Designing a nanobody against a response regulator receiver domain-containing protein

Target sequence: MYYSCAIVDDEQHAIDVLLDYIEDTHFLRLADAFDNPVDALKTISAGDQIDFLFLDIDMDGMKGTELSQHLRSKARFVIYASSHLENEVRRIDSNFECYLGKPISMKRFTGTIDKLLRLNNLPMNN

Starting nanobody: QVQLVETGGGLVQPGGSLRLSCTASGFTSIYGSMTWYRQAPGKQRELVAVIDLKRGKTNYTDSVRGRFTISRDNTKNMVYLQMNSLKPEDTAVYYCNVGLDSSWGQGTQVTVSS

Modelled complex:
């Protein structure tokens, strides 16, 4: 079994970092990535449910917290990938599963995924 | 919706070669990846090879590294798996997967036997 991932971040570098980490994690599958929140909203809303949605907060056109509100029923876990401090993110959206402060290391990425899976009694090695 | 059609499987002798094809109709992502998986009877589905669509970066499971090559046709939404130096252990149904669609195609049977 593989868990599907999607990335929304208007910075190509940030997308590339998460792409590399997902591709190096054998139980994850990259479903799609978007550099535009409007395209992400349209495509993800029309698609199947996803397991991990990685959102940047500050994007042109639409903030990631606004995008999350529209996509909550489409993602099992929402993870904010942000340079904002975590308490600032919680003031804006108190209802997210996890926070990854930029810059994101592989260790913190895998630790976050493992924590979410363990807390929800989901398998990691299929 | 993405529709996946795998072709090119067959019966080959050990040491032989096959080229698998996957047509991913309706797939429009520029950042996604295309992945080949395989499943032998009674075993879990395992990753074989992946190609990143934007950057062209490839990765392989250790058991096929150096023998299999994943590639992509830029103009036809097709992904290929060139399989060389085939071994009986490579016998499986091979599947491709792309995009947001969690559905699987029928797969293509590869049988390596003398």
């Amino acid at each position: 079994m593989y868990y599907s991932c999607a990335i929304v971040d208007d910075e190509q570098h940030a997308i590339d970092v998460l792409l590399d980490y997902i591709e190096d994690t054998h139980f994850l599958r990259l479903a799609d990535a978007f550099d535009n929140p409007v395209d992400a909203l349209k495509t993800i809303s029309a698609g199947d449910q996803i397991d991990f949605l990685f959102l940047d907060i500050d994007m042109d056109g639409m903030k990631g917290t606004e995008l999350s509100q529209h996509l909550r029923s489409k993602a099992r876990f929402v993870i904010y990938a942000s340079s904002h401090l975590e308490n600032e993110v919680r003031r804006i959206d108190s209802n997210f599963e996890c926070y990854l402060g930029k810059p994101i290391s592989m260790k913190r990425f895998t630790g976050t995924i493992d924590k979410l899976l363990r807390l929800n009694n989901l398998p990691m090695n299929n | 919706q993405v529709q996946l059609v795998e072709t090119g499987g067959g019966l080959v002798q050990p040491g032989g070669s096959l080229r698998l094809s996957c047509t991913a109709s309706g797939f429009t992502s520029i950042y996604g990846s295309m992945t080949w998986y395989r499943q032998a009877p009674g075993k879990q589905r395992e990753l074989v090879a992946v190609i990143d669509l934007k950057r062209g970066k490839t990765n392989y499971t250790d058991s096929v590294r150096g023998r299999f090559t994943i590639s992509r046709d830029n103009t036809k939404n097709m992904v290929y798996l060139q399989m060389n130096s085939l071994k009986p252990e490579d016998t499986a149904v091979y599947y491709c997967n792309v995009g947001l669609d969690s559905s699987w195609g029928q797969g293509t049977q590869v049988t390596v036997s003398s």

The site combines an acidic helix (Asp16, Asp20, Glu23, Asp24), a strand from Leu28 to Phe34, and a patch around Ile44, Asp48 and Ile50. Initially, the nanobody's CDR1 loop meets the strand, CDR2 faces the helix, and CDR3 reaches the patch. Numbering is sequential along each chain and follows no antibody scheme. All structures and binding outcomes here are computed predictions, not measurements.

1. What happens when CDR3 takes two swaps, asparagine 97 to tyrosine and glycine 99 to methionine? Result: The modelled interaction gets weaker. Binder Asn97 and the backbone of Gly99 both hydrogen-bond to target Arg29 at the start, but the candidate cannot be placed reliably. Added bulk may crowd the strand, though neither swap can be blamed alone.

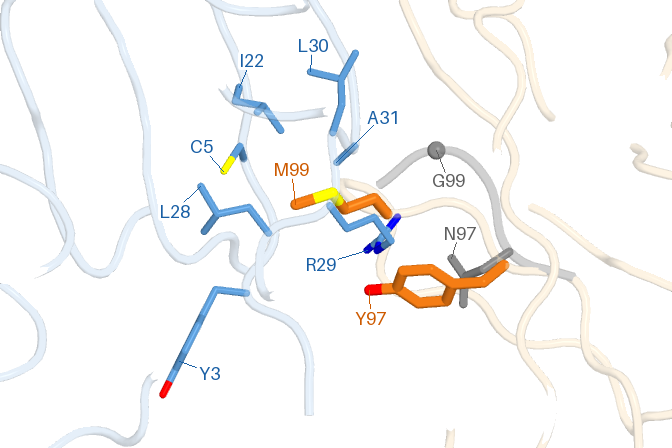
Glycine 99 to methionine and asparagine 97 to tyrosine, overlaid on the earlier pose near target Arg29, with old side chains gray, new ones orange and target residues blue. These views use one predicted model apiece and draw its polar contacts as dashes; some don't hold up in repeat predictions, and the text doesn't count them.

2. What about isoleucine 30 to proline in CDR1, with glycine 99 to serine in CDR3? Result: This pair weakens the modelled interaction. Binder Ile30 has no lasting contact to lose, whereas Gly99 bonds to target Arg29. With no dependable pose for the candidate, the contacts leave the cause open.

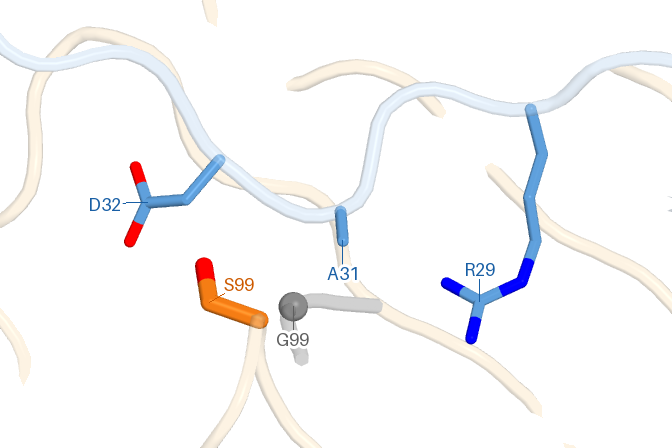
Glycine 99 to serine, beside target Arg29, Ala31 and Asp32.

3. How does serine 102 to proline in CDR3 fare? Result: The modelled interaction gets stronger, and this candidate becomes the current lead. Serine's hydrogen bonds to target Asp48 give way to proline resting against target Ala46. Elsewhere, binder Leu47, Lys57 and Leu100 gain contacts with target Arg29, Glu23 and Asp32, respectively. Proline's rigid ring may favor a loop shape that seats the binder better.

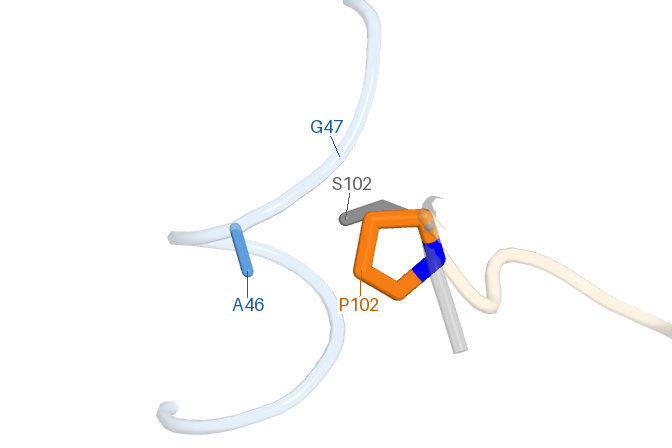
Serine 102 to proline near target Ala46 and Gly47, with the earlier binder overlaid on the candidate's pose.

4. What follows from lysine 57 to arginine in CDR2, plus leucine 100 to glutamate in CDR3? Result: The modelled interaction becomes much weaker. In the lead, binder Lys57 meets target Glu23, and Leu100 lies against target Ala31, Asp32 and Ile50. The candidate has no reliable pose. A negative charge plausibly suits this greasy, acid-rimmed patch poorly, but the two effects are not separated.

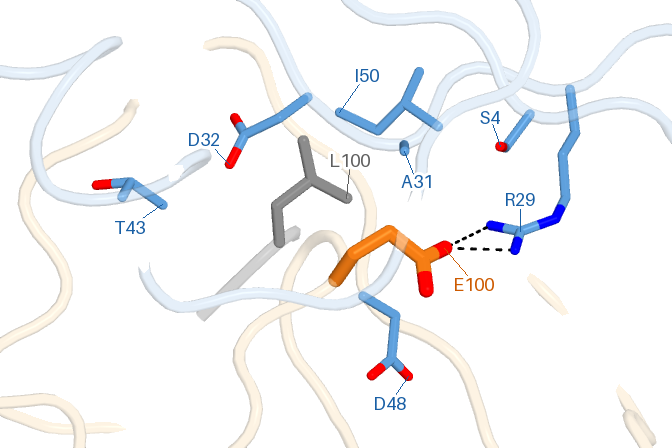
Leucine 100 to glutamate, among target Ala31, Asp32, Asp48 and Ile50.

5. What does aspartate 52 to tyrosine do in CDR2? Result: A much stronger modelled interaction makes this the current lead. Aspartate puts a negative charge near target Glu23, whereas tyrosine packs against Glu23 and Leu30 and hydrogen-bonds to the Leu30 backbone. Binder Val50 and Leu100 also gain contacts. Replacing repulsion with packing probably outweighs the losses, which include the salt bridge from binder Lys54 to target Asp16.

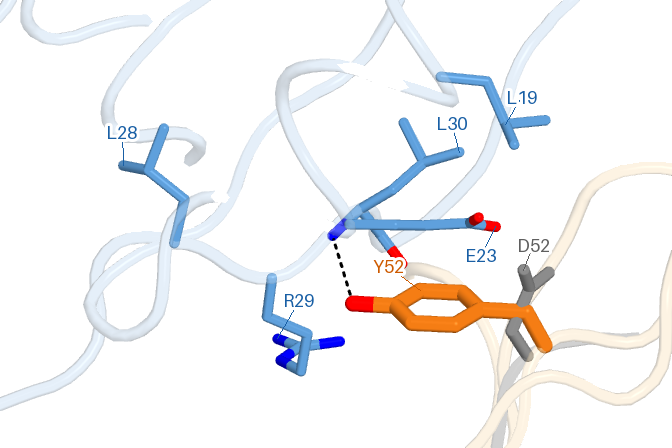
Aspartate 52 to tyrosine, beside target Glu23 and Leu30.

6. What if CDR1 takes serine 33 to glycine? Result: The modelled interaction weakens. Serine hydrogen-bonds to the backbone of target Leu30 and pairs backbone to backbone with Ala31, while glycine only grazes Ala31. Losing the hydroxyl and adding flexibility probably loosens the hold on the strand.

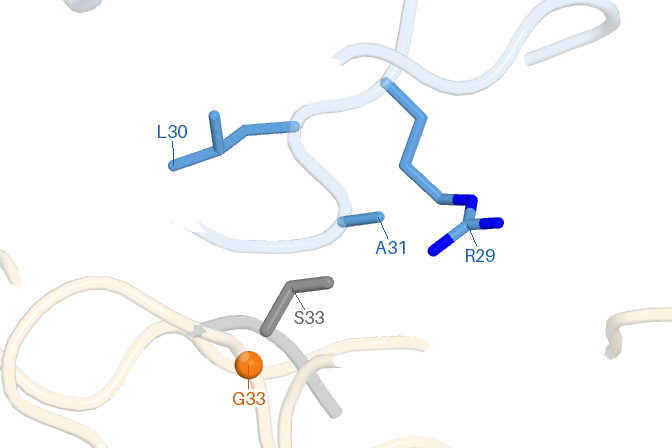
Serine 33 to glycine, along target Arg29, Leu30 and Ala31.

7. How does tyrosine 52 to valine in CDR2 compare? Result: It gives a weaker modelled interaction than the lead. Valine hardly reaches target Glu23 and Leu30, and the bond to the Leu30 backbone disappears. Since valine is also uncharged, tyrosine seems to offer more than relief from repulsion.

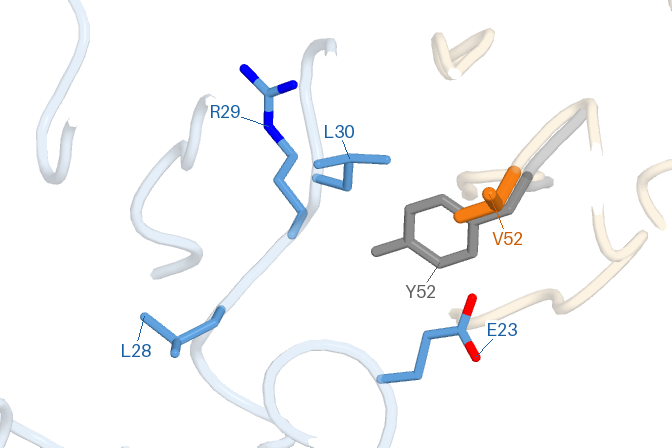
Tyrosine 52 to valine, facing target Glu23 and Leu30.

8. What comes of valine 50 to tyrosine in CDR2? Result: The modelled interaction loses strength. The ring keeps valine's contact with target Arg29 and adds target Tyr2, but binder Lys57 loses its packing against target Glu23 and its salt bridge to Asp24. Despite some new bonds elsewhere, the larger residue may cost more by disturbing its neighbors.

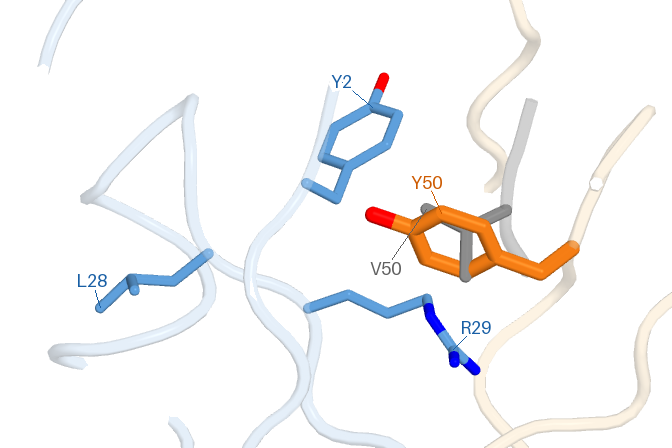
Valine 50 to tyrosine, near target Tyr2 and Arg29.

9. What is the effect of glycine 32 to isoleucine in CDR1? Result: The modelled interaction gets much weaker. Glycine's backbone hydrogen-bonds to target Asp32, which isoleucine only brushes. Backbone pairings from binder Ser33 to target Ala31 and from binder Leu100 to target Asp48 also vanish. A branched side chain probably prevents the close approach these bonds need.

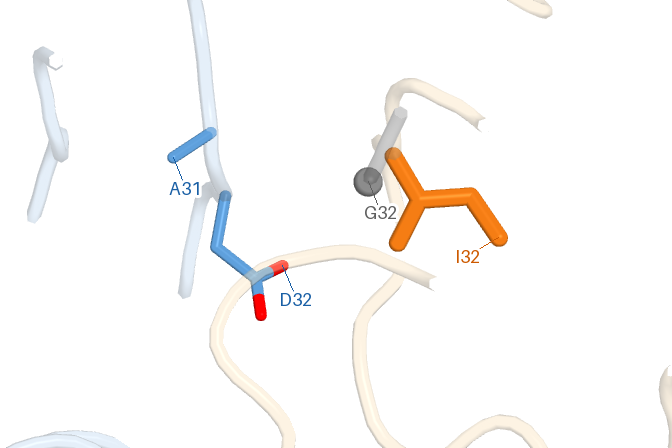
Glycine 32 to isoleucine, opposite target Ala31 and Asp32.

10. And glycine 32 to phenylalanine in CDR1, together with leucine 100 to isoleucine in CDR3? Result: Here too the modelled interaction is far weaker. The lead bonds to target Asp32 through Gly32 and nests Leu100 among target Ala31, Phe34, Ile44 and Ile50, but the candidate's placement is uncertain. Crowding at binder position 32 would fit candidate 9, although the reshaped side chain at 100 may contribute.

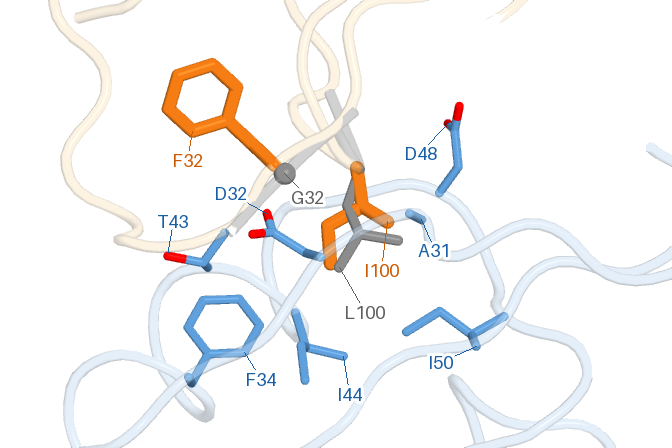
Leucine 100 to isoleucine and glycine 32 to phenylalanine, with target Asp32, Phe34, Ile44 and Ile50.

11. Where does tyrosine 31 to lysine in CDR1 take the design? Result: The modelled interaction weakens sharply. Tyrosine lies against target Ile15 and Ala33, while lysine instead hydrogen-bonds to Gln12 and forms a salt bridge with Asp35. Binder Leu100 also loses its contact with target Ile44 and its bond to Asp48. Complementary charge apparently cannot replace the ring's packing.

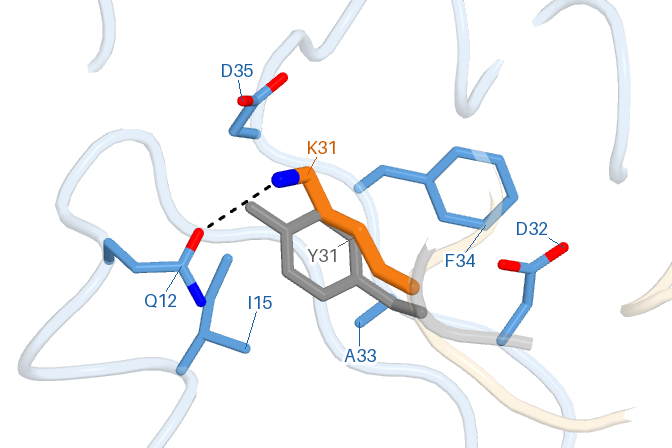
Tyrosine 31 to lysine, among target Gln12, Ile15, Ala33 and Asp35.

12. What changes with asparagine 97 to aspartate in CDR3? Result: The modelled interaction comes out weaker. In the current lead, Asn97 makes no persistent target contact. Aspartate is nearly the same shape but brings a negative charge close to target Asp48, so repulsion is the likely cost.

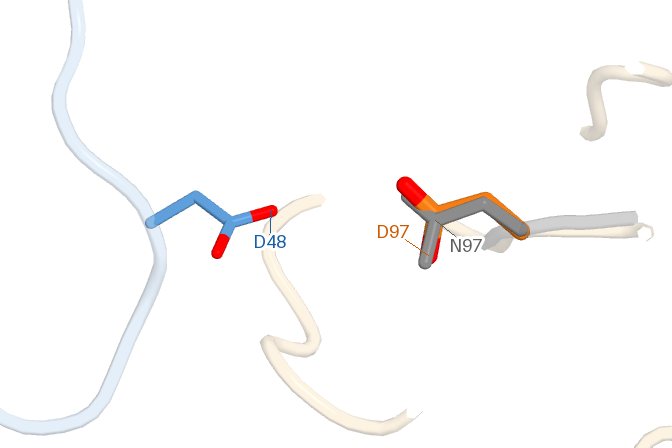
Asparagine 97 to aspartate, near target Asp48.

13. How does the design respond to tyrosine 31 to glycine in CDR1? Result: Its modelled interaction gets weaker. The ring's packing against target Ile15 and Ala33 gives way to glancing contacts, and binder Ser29 loses its bond to target Asp32. Binder Ile30 now meets target Ala33, Phe34 and Asp35, seemingly without filling the gap.

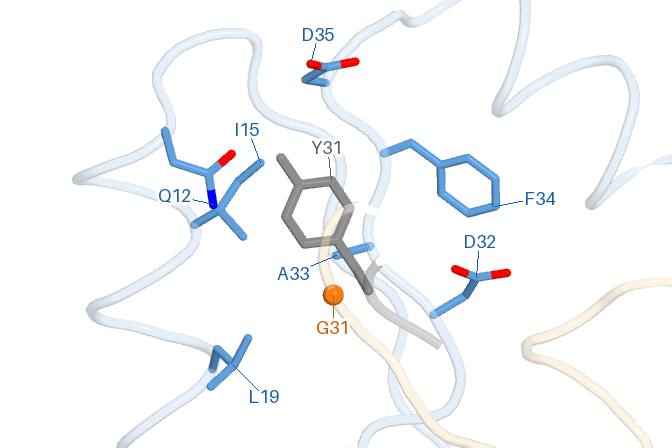
Tyrosine 31 to glycine, near target Ile15, Leu19, Asp32 and Ala33.

14. What about arginine 55 to asparagine in CDR2, alongside leucine 100 to asparagine in CDR3? Result: Together they weaken the modelled interaction. Binder position 55 trades salt bridges with target Asp16 and Asp20, and packing against Leu19, for a hydrogen bond to Glu23. Binder Asn100 adds bonds to the target backbone at Asp48 and Gln49 but lacks leucine's contacts with Phe34 and Ile44. Either trade could be responsible.

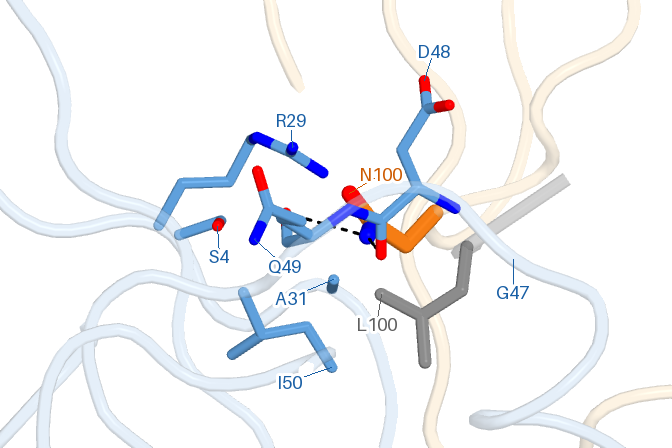
Leucine 100 to asparagine, beside target Ala31, Asp48, Gln49 and Ile50.

15. What does tyrosine 31 to leucine do in CDR1? Result: A weaker modelled interaction follows. Leucine keeps the contact with target Ala33 but misses Ile15, suggesting that the ring's reach and shape matter beyond simple hydrophobicity.

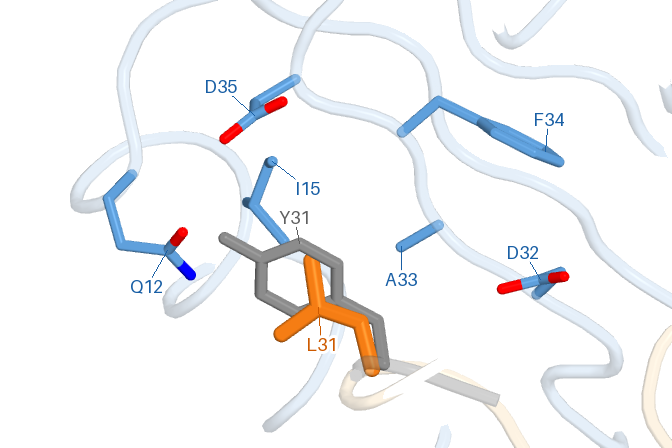
Tyrosine 31 to leucine, facing target Ile15 and Ala33.

16. How do tyrosine 31 to valine and serine 33 to valine fare together in CDR1? Result: The modelled interaction is weaker. Binder Val31 lies along target Leu30, Asp32 and Ala33 without reaching Ile15. Binder Val33 touches target Leu30 but lacks serine's hydrogen bonds to the strand. Both losses echo earlier single swaps, and their shares here are unknown.

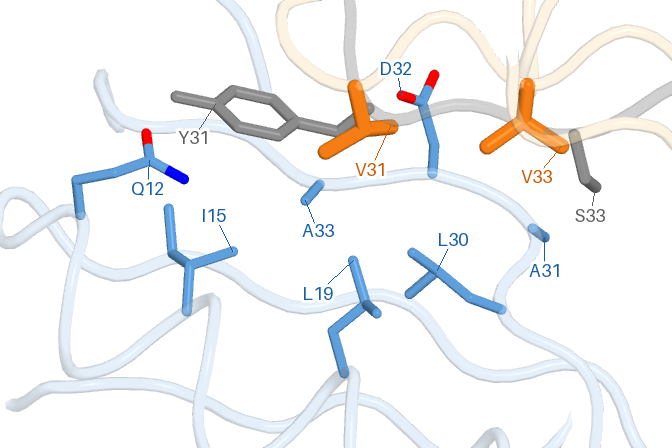
Tyrosine 31 to valine and serine 33 to valine, with target Ile15, Leu30, Ala31 and Ala33.

17. What if CDR1 takes tyrosine 31 to histidine and glycine 32 to asparagine? Result: The modelled interaction weakens greatly. Binder His31 only skims target Asp32 and Ala33, and binder Asn32 touches Asp32 without glycine's backbone bond. The backbone pairings of binder Ser33 and Leu100 disappear as in candidate 9, which hints at position 32 without isolating it.

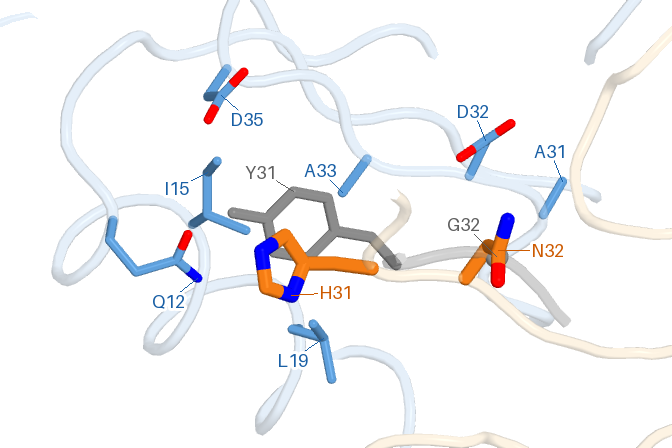
Tyrosine 31 to histidine and glycine 32 to asparagine, near target Ile15, Asp32 and Ala33.

18. What comes of lysine 54 to tyrosine in CDR2, with aspartate 101 to asparagine in CDR3? Result: The modelled interaction gets stronger, and both swaps pass into the current lead. Lysine scarcely reaches target Gln12 and Asp16, whereas tyrosine hydrogen-bonds to both and packs against Leu19. Binder position 101 only grazes target Asp48 before and after, though removing its charge may ease repulsion. Neither swap can take sole credit.

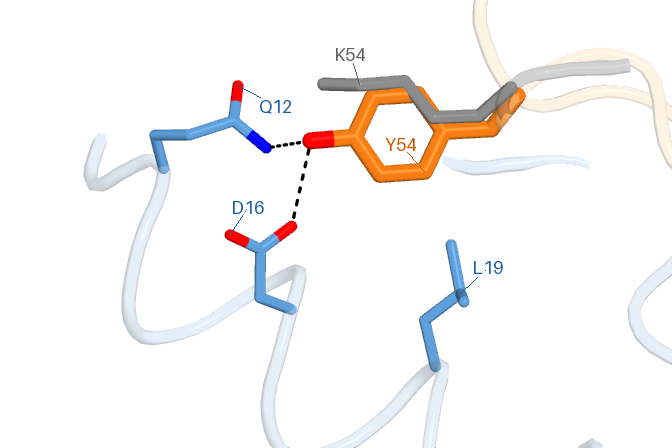
Lysine 54 to tyrosine, beside target Gln12, Asp16 and Leu19.

Candidate 18 is the best design overall, with a modelled interaction much stronger than the start's and a confidently predicted interface. It carries serine 102 to proline, aspartate 52 to tyrosine, lysine 54 to tyrosine and aspartate 101 to asparagine.

Final nanobody: QVQLVETGGGLVQPGGSLRLSCTASGFTSIYGSMTWYRQAPGKQRELVAVIYLYRGKTNYTDSVRGRFTISRDNTKNMVYLQMNSLKPEDTAVYYCNVGLNPSWGQGTQVTVSS

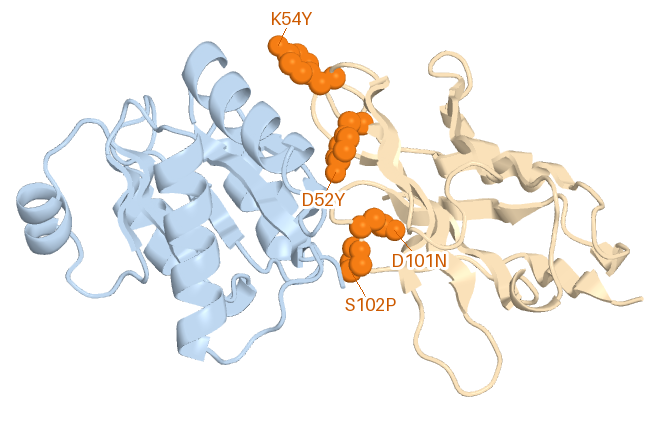
The whole final complex, with the target pale blue, the binder pale orange and side chains that differ from the start as orange spheres.

The predictions favor a binder that lies close along the target's strand and packs on either side of it. In CDR1, that means tyrosine at 31 against target Ile15 and Ala33, glycine at 32, and serine at 33 bonding to the strand's backbone. In CDR2, they favor tyrosine at 52, the largest single gain, while positively charged Arg55 and Lys57 pair with the target's acidic helix. In CDR3, they favor proline at 102, with Leu100 occupying the hydrophobic patch. Binder Tyr54 and Asn101 are supported as a pair, and the evidence for positions 55, 57 and 100 also comes only from contacts and combined swaps.

The predictions disfavor negative charge at binder positions 52 and 97, added bulk at 32 and 50, loss of the tyrosines at 31 and 52, and, less certainly, polar side chains at 100. A new salt bridge or contact is no guarantee of stronger predicted binding when it comes at the expense of existing packing or backbone pairing.